Fitting a minibinder to a DUF1684 protein

The chemical problem at this site is that oily and polar groups lie side by side. The target, a DUF1684 domain-containing protein from Reichenbachiella, presents aromatic rings among carboxylates, amides and hydroxyls. A binder has to cover the rings while leaving each polar group with a partner or with access to water.

Here is the target: MACEPKQSSVSYEDYIANHRKETHEFMNVSDDSPFVGVDSTISLNYYPVDQKFRVIATIKRIQNGGQLTLGTSDGVSRVYDKHALLEFEINEKPLQLLVLKGEKSEGLFLAFSDLTNDNTTYGGGRYINLNFSDQAEKITLDFNLAYNPYCEYNATYSCPLPPLENYLKVAIAAGEKLYK

We start from this 64-residue minibinder, with two helices and a tail: DEEEEKEAEARYERVKEYFAKVFERNGDLYSEFMSQNGLSQEDVDDFLELMAQQFMGMHSRKKN

The predicted pose of the binder on its target:
């Protein structure tokens, strides 16, 4: 006789909701938040969780691909190493994104833009942080974890802008939205 | 420069400690997430470093 299944382990939606709850706590409580000194409780805005924006990407590593210079929100240039291309699909449309490698504390870094920018999402693009082993051939690419650069909240920050090749000609209706 | 780098490292350690506490109070959720993504409990420190990088690394204060 099969036992009634226990409530399944943590659902994907619960994981994302908890991640957003802990982000909210950091932004309001931590002295390292871009909202330090703001007198009121803030709330960030998000798209509803949508699993179609959680995809499996194929990793194509770049050998000797050199560096890329990105502009920033305040006009200062920053240099990154090209690390890998991620190839994936959304709604059967093939897409790719260039993963950059920054300084030690910055790790692997993805900055992207899409058709939602300046409408429902920040015009300076959004970030996804990534980690994958040297031998990995695939990674989960989850746009529900896309977040705003601190420049959306606080103009004292200098934030890299996405490279032109990371402009996705689709609407990524997932992750963090414009802050208001 | 050297002073900015030392300040960034100190902030990184504070944010890492912050997220260590987050991980402790959300242990079952994060353990489930790590298992679903093929990560072992031994990868907890790596995950915490990735979270810390998210909250400090790409965001630098303007100079001058």
């Amino acid at each position: 006789m099969a036992c009634e299944p226990k409530q399944s382990s943590v659902s994907y939606e619960d994981y994302i909701a908890n991640h957003r709850k802990e982000t909210h706590e950091f932004m309001n409580v931590s002295d390292d938040s871009p909202f330090v000194g703001v007198d009121s409780t803030i709330s960030l805005n998000y798209y509803p969780v949508d699993q179609k924006f959680r995809v499996i990407a194929t990793i194509k590593r770049i050998q000797n691909g050199g560096q890329l210079t990105l502009g920033t929100s305040d006009g200062v240039s920053r240099v990154y190493d090209k690390h890998a291309l991620l190839e994936f699909e959304i709604n059967e449309k093939p897409l790719q994104l260039l993963v950059l490698k920054g300084e030690k504390s910055e790790g692997l870094f993805l900055a992207f833009s899409d058709l939602t920018n300046d409408n429902t999402t920040y015009g300076g693009g959004r970030y996804i942080n990534l980690n994958f082993s040297d031998q990995a051939e695939k990674i989960t690419l989850d746009f529900n974890l896309a977040y705003n650069p601190y420049c959306e909240y606080n103009a004292t920050y200098s934030c890299p802008l996405p490279p032109l090749e990371n402009y996705l000609k689709v609407a990524i209706a997932a992750g963090e939205k414009l802050y208001k | 420069d050297e002073e900015e780098e030392k300040e960034a490292e100190a902030r990184y350690e504070r944010v890492k400690e912050y997220f260590a506490k987050v991980f402790e109070r959300n242990g079952d959720l994060y353990s489930e997430f790590m298992s679903q993504n093929g990560l072992s409990q031994e990868d907890v420190d790596d995950f915490l470093e990735l979270m810390a990088q998210q909250f400090m690394g790409m965001h630098s204060r303007k100079k001058n």

Every structure and every verdict on binding here is computed, not measured. Each mutant is made from the best design so far and compared with it.

The first mutant changes binder Asp28 to Ala, Phe33 to Ile and Gln53 to Glu, and it appears to impair predicted binding. In the first helix, Asp28 has no lasting partner, while Phe33 rests against target Tyr15. In the second helix, Gln53 lies against target Ser105. The mutant cannot be placed reliably on the target, so its contacts are unknown. Losing a ring or adding a charge could be costly, but we cannot separate the substitutions. We keep the starting design.

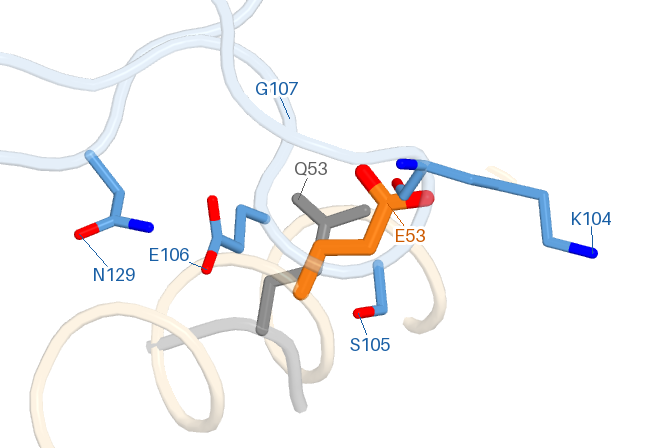
Binder Gln53 to Glu, overlaid on the earlier pose near target Ser105, Glu106 and Asn129, with the old side chain gray, the new one orange and target residues blue. In every panel, a dashed line is a polar contact in that particular model; the text counts only contacts that most of the models share.

The predicted effect of binder Asn26 to Ser is a reduction in binding. From the first helix, Asn26 hydrogen bonds to target Asn18 and Glu22. Serine is shorter and may struggle to reach both in this version of the binder, although there is no trustworthy complex in which to check.

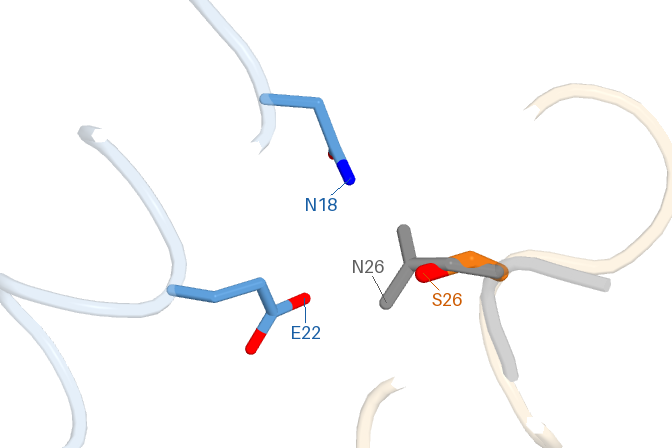
Binder Asn26 to Ser, overlaid near target Asn18 and Glu22.

For binder Arg11 to Lys with Asn37 to Asp, the model reports impaired binding. Arg11, early in the first helix, forms a salt bridge with target Asp32 and hydrogen bonds to its backbone. Asn37 only grazes target Arg54 and Thr140. Lysine keeps the charge but lacks arginine's broad array of donors, which might matter, though the mutant's placement is uncertain.

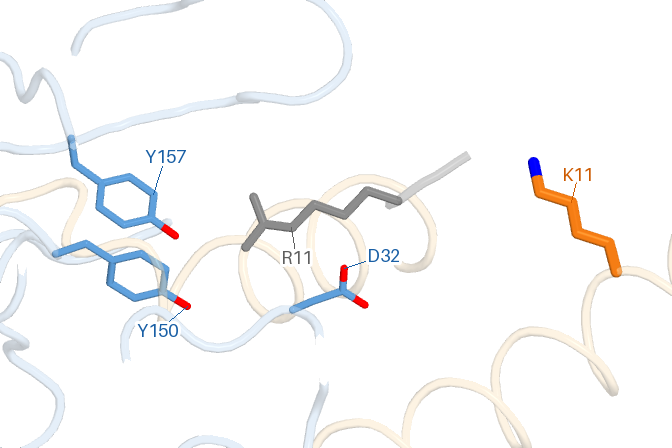
Binder Arg11 to Lys, overlaid near target Asp32, Tyr150 and Tyr157.

Binder Phe55 to Tyr appears to have essentially no effect on predicted binding. This ring in the second helix sits against target Thr23, Phe26 and Met27. Tyrosine keeps the first two contacts and the backbone hydrogen bond to target Tyr150, and it trades the Met27 contact for a hydrogen bond to Thr23. The exchange seems roughly even, and phenylalanine stays.

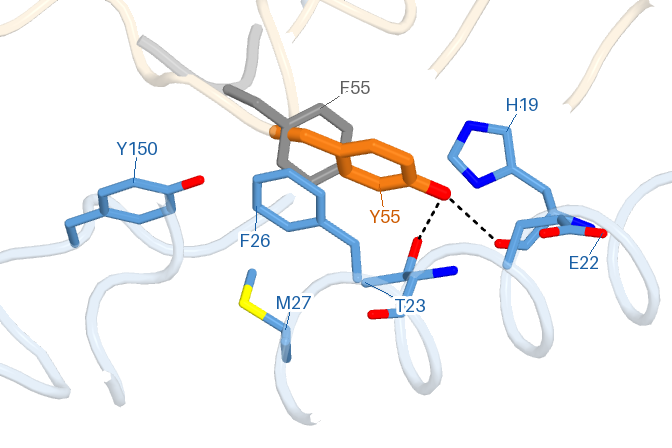
Binder Phe55 to Tyr among target Thr23, Phe26, Met27 and Tyr150.

The computed effect of binder Val22 to Asn with Arg61 to Trp is weaker binding. Val22, in the first helix, leans on target Glu22. In the tail, Arg61 hydrogen bonds to target Thr156 and touches Tyr157. One substitution makes a nonpolar contact polar, and the other replaces a flexible cation with a bulky ring. With no dependable structure, either could be responsible.

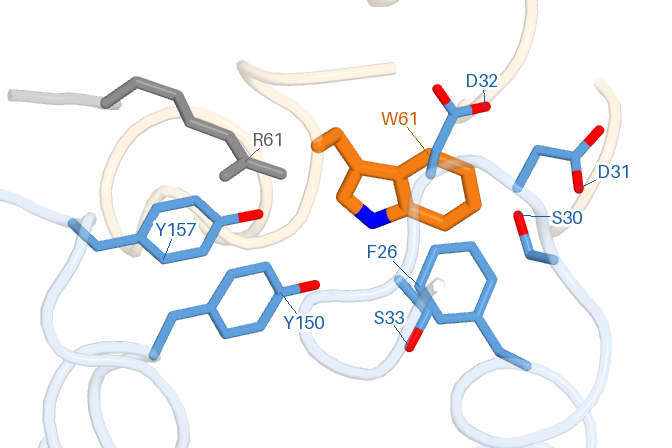
Binder Arg61 to Trp, overlaid near target Asp32, Tyr150 and Tyr157.

For binder His59 to Arg, the prediction is roughly unaltered binding. This tail histidine nestles among target Tyr127, Pro149, Tyr150 and Tyr157 and hydrogen bonds to the Tyr150 backbone. Arginine finds no steady partner, and the binder sits differently on the target. The local contacts do not explain the tie, and we keep histidine.

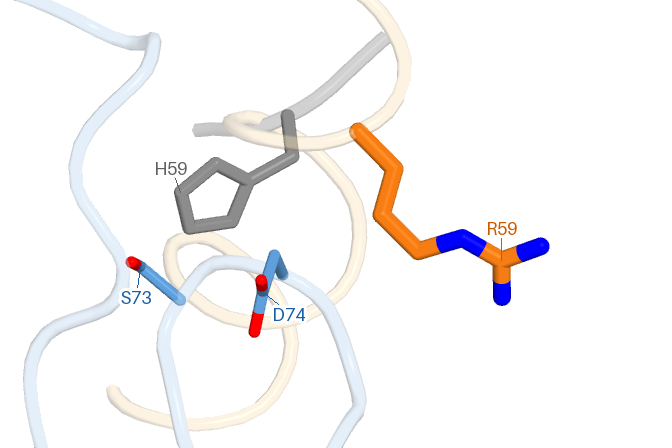
Binder His59 to Arg near target Ser73 and Asp74, with the old binder overlaid on the new pose.

Binder Met51 to Val appears to weaken modelled binding. Met51, in the second helix, only brushes target His19, and the mutant has no well-defined placement. So light a contact explains little. Valine is shorter and, being branched near the backbone, less suited to a helix, so the cost may lie partly within the binder.

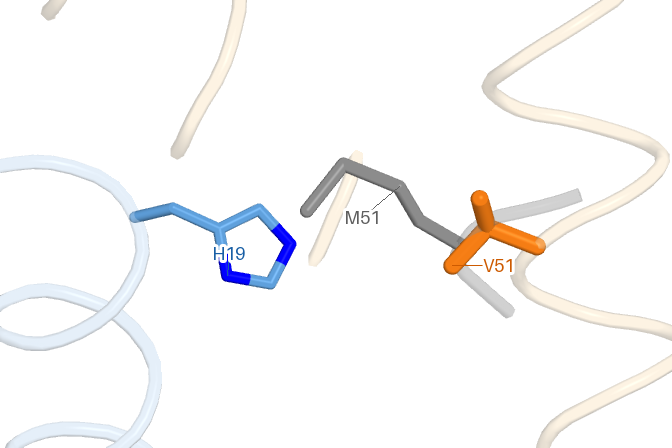
Binder Met51 to Val, overlaid near target His19.

Judged against the best design so far, the effect of binder Arg11 to Gly, Arg14 to His and Phe33 to Tyr is a predicted reduction in binding. Both arginines form salt bridges with target Asp32, which glycine and a mostly neutral histidine are unlikely to replace. Glycine may also loosen the helix, while tyrosine adds a hydroxyl near target Tyr15. These remain possibilities, since the complex is not predicted with confidence.

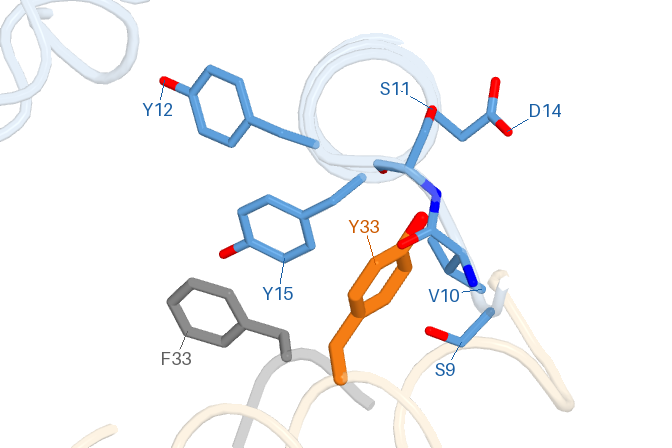
Binder Phe33 to Tyr, overlaid near target Val10, Tyr12 and Tyr15.

For binder Asn26 to Leu with Leu29 to Val, the model gives impaired binding. Leucine cannot make asparagine's hydrogen bonds to target Asn18 and Glu22. One turn along, Leu29 covers target Val10 and Asn18, and valine has less reach. Both changes could disturb the same patch, though no convincing arrangement emerges to show it.

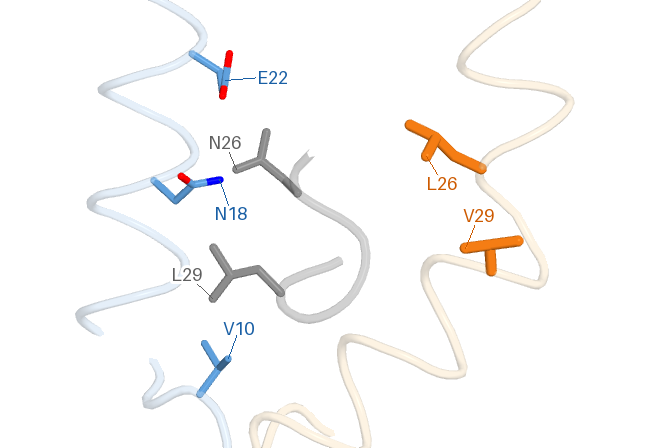
Binder Asn26 to Leu and Leu29 to Val, overlaid near target Val10, Asn18 and Glu22.

Combining binder Asn26 to Ser, Glu32 to Lys and Gln54 to Arg appears to impair predicted binding. Glu32 has no regular contact, and Gln54, in the second helix, lies against target Tyr147. The new contacts are unresolved. Serine alone is already unfavorable in this background, so we learn little about the added positive charges. The starting design still stands.

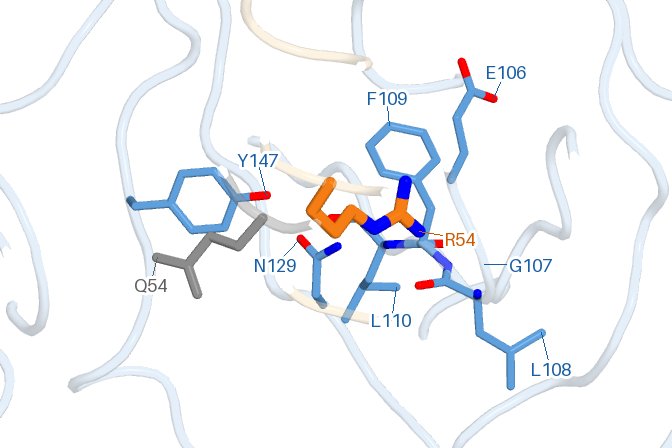
Binder Gln54 to Arg, overlaid near target Phe109, Asn129 and Tyr147.

The predicted effect of binder Met34 to Phe with Met56 to Ala is a large improvement in binding. Neither methionine, one in each helix, has a steady target contact. Phe34 just reaches target Tyr15, and Ala56 has no steady partner either. The gains appear elsewhere: binder Tyr12 meets target Ser105, binder Asp46 hydrogen bonds to target Asn131, and binder Met51 settles against target His19. Perhaps a rigid ring and a helix-favoring alanine help seat the helices, but neither can take the credit alone. We carry both forward.

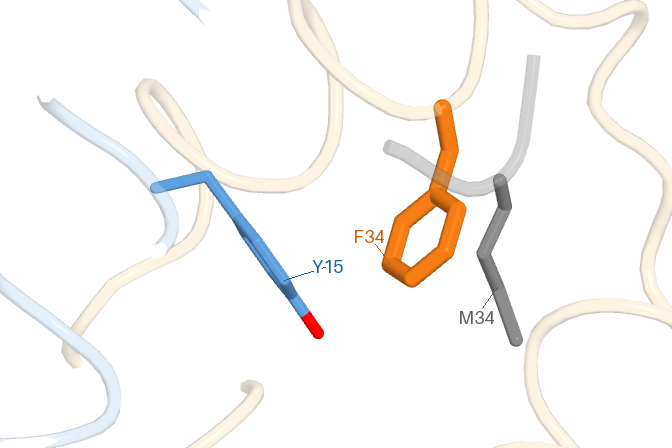
Binder Met34 to Phe beside target Tyr15.

For binder Glu32 to Arg with Arg61 to Gln, the model reports greatly impaired binding. In the best design so far, Glu32 has no steady partner and Arg61 only skims target Tyr157 and Ser158. The mutant cannot be positioned with any certainty. Both substitutions alter charge, but these sparse contacts do not account for so large a loss.

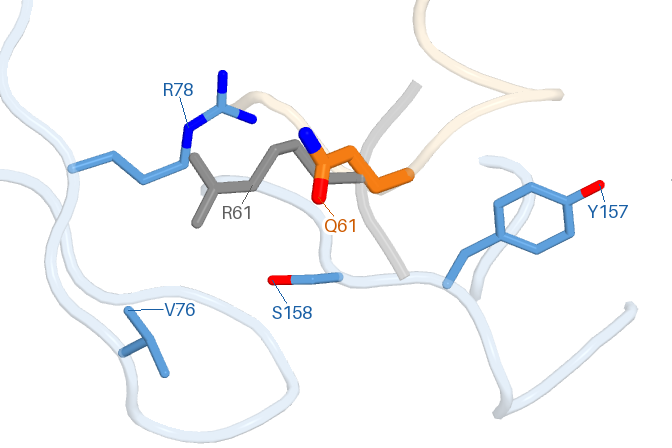
Binder Arg61 to Gln, overlaid near target Arg78, Tyr157 and Ser158.

Binder Tyr18 to Leu with Met58 to Lys appears to impair predicted binding severely. Tyr18, in the first helix, lies on target Phe26 and hydrogen bonds to its backbone. Met58, in the tail, fits against target Glu106, Phe109 and Tyr127. In the mutant the binder shifts, leaving Leu18 grazing target Gly75 and Lys58 without a stable contact. Losing the ring, or bringing a charge to a partly aromatic patch, may undo the original fit.

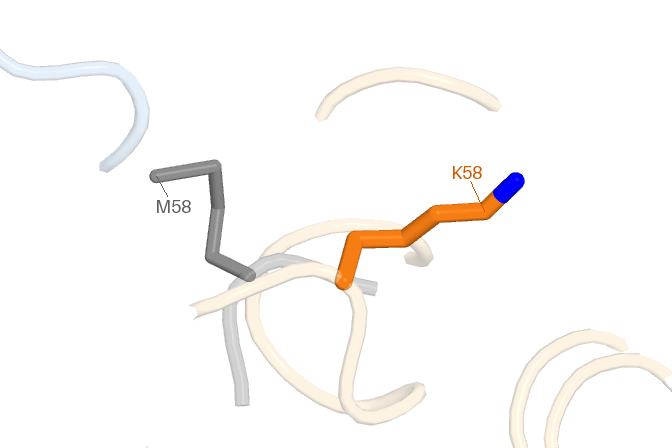
Binder Met58 to Lys, with the old binder overlaid on the new pose and no target residue near enough to draw.

The computed effect of binder Phe19 to Met, Phe23 to Lys and Leu50 to Ala is an improvement in binding. In the first helix, position 19 gives up its contact with target Phe26, and position 23 has no steady contact before or after. In the second, Leu50 touches target Asn129, Leu130 and Asn131, whereas alanine keeps only Asn129.

Elsewhere, binder Arg14, Asn26 and Tyr30 gain packing against target Asp32, Glu22 and Asn18, respectively, while binder Val15, Phe55 and Met58 lose it against target Asp32, Met27 and Phe109. Less bulk may let the helices settle differently, though the contacts give no simple explanation. All three substitutions go forward.

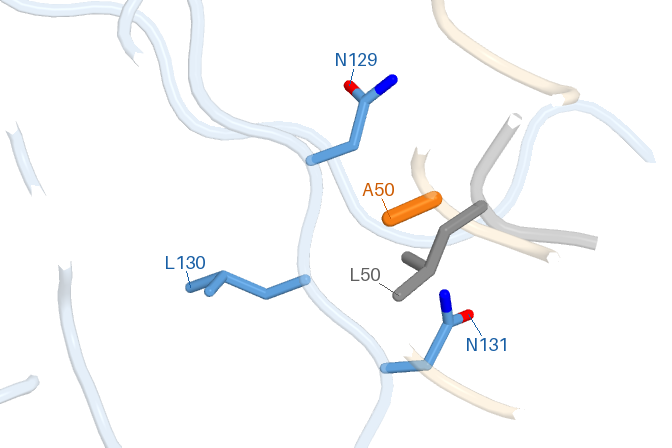
Binder Leu50 to Ala beside target Asn129, Leu130 and Asn131.

For binder Ala56 to Met, Gly57 to Ile and Arg61 to Lys, the prediction is impaired binding. Ala56 and Gly57, where the second helix becomes the tail, lightly touch target Tyr150. Met56 loses that touch, while Ile57 presses against target Tyr150 and Tyr157. Lys61 stays beside target Arg78 but lacks the backbone hydrogen bond that Arg61 makes to target Ser158. Binder Ala50 gains a contact, but binder Arg14, Val15 and Phe55 each give up some packing. Bulk at this junction may strain the wider fit. We keep none of these changes.

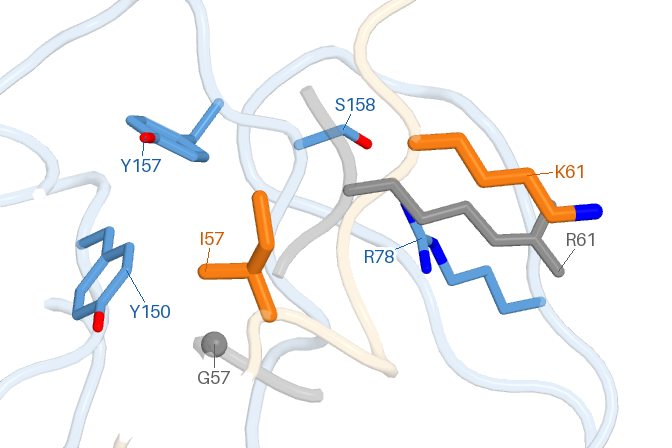
Binder Arg61 to Lys and Gly57 to Ile near target Arg78, Tyr150, Tyr157 and Ser158.

Binder Asn26 to Ser, made on the present background, appears to improve predicted binding. Serine keeps the hydrogen bonds to target Asn18 and Glu22 and the packing against Glu22. Binder Glu9 gains contact with target Ser105, and a hydrogen bond to target Tyr150 forms from the backbone of binder Gly57 as one from binder Ser60 disappears. The same substitution is unfavorable in the starting design, so the intervening changes may have positioned the helix to suit a shorter side chain. We keep the serine.

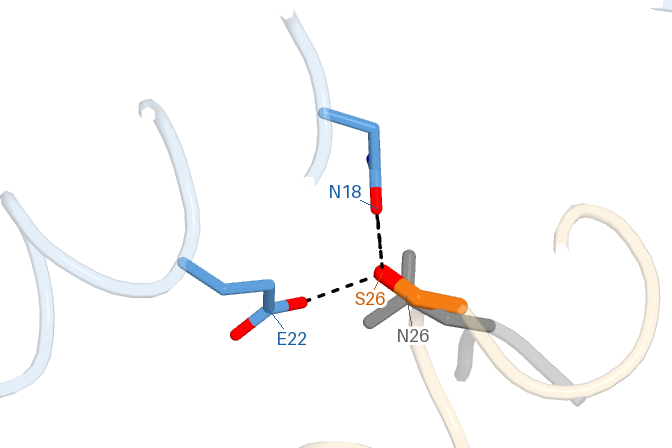
Binder Asn26 to Ser beside target Asn18 and Glu22.

The predicted effect of binder Val15 to Ala with Leu39 to Arg is a reduction in binding. Alanine loses valine's contact with target Phe26. Leu39, in the loop between the helices, scarcely reaches target Arg54, and arginine gains a hydrogen bond to target Thr140 while bringing a like charge close to Arg54. Other contacts shift both ways, with binder Glu9 losing its hydrogen bonds to target Ser105. Lost packing and repulsion plausibly outweigh the gains, and we set this mutant aside.

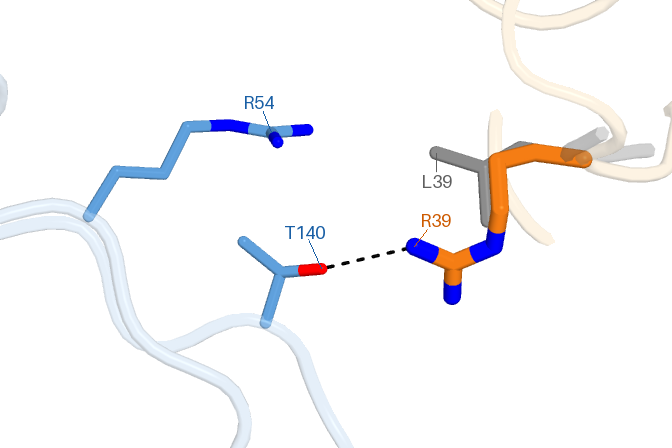
Binder Leu39 to Arg beside target Arg54 and Thr140.

The best design overall carries Phe19 to Met, Phe23 to Lys, Asn26 to Ser, Met34 to Phe, Leu50 to Ala and Met56 to Ala. Its interface is modelled with confidence, and it is predicted to bind far better than the start.

Here is its sequence: DEEEEKEAEARYERVKEYMAKVKERSGDLYSEFFSQNGLSQEDVDDFLEAMAQQFAGMHSRKKN

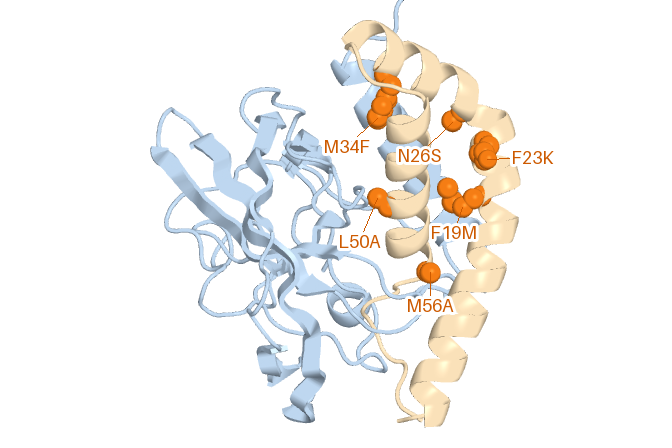
The whole final complex, with the target pale blue, the binder pale orange and side chains that differ from the start as orange spheres.

So what does this target want? The predictions favor nonpolar cover for its helical face: binder Val15, Tyr18 and Phe55 around target Phe26, binder Tyr30, Phe33, Phe34 and Phe47 around target Tyr15, and binder Met51 against target His19. Position 55 also accepts tyrosine in the starting design. Around that core they favor matched polar groups, with binder Arg11 and Arg14 at target Asp32, binder Arg25 at target Glu22, and a small hydrogen-bonding side chain at binder position 26, whose preferred length depends on the rest of the design. In the tail, binder Met58, His59 and Arg61 gather around target Glu106.

The predictions also favor small residues at binder positions 50, 56 and 57, although that evidence comes from combined substitutions. With the same caution, they argue against trimming binder Val15, Tyr18 or Phe33, removing the arginines that face target Asp32, charging binder position 58, or placing a cation beside target Arg54.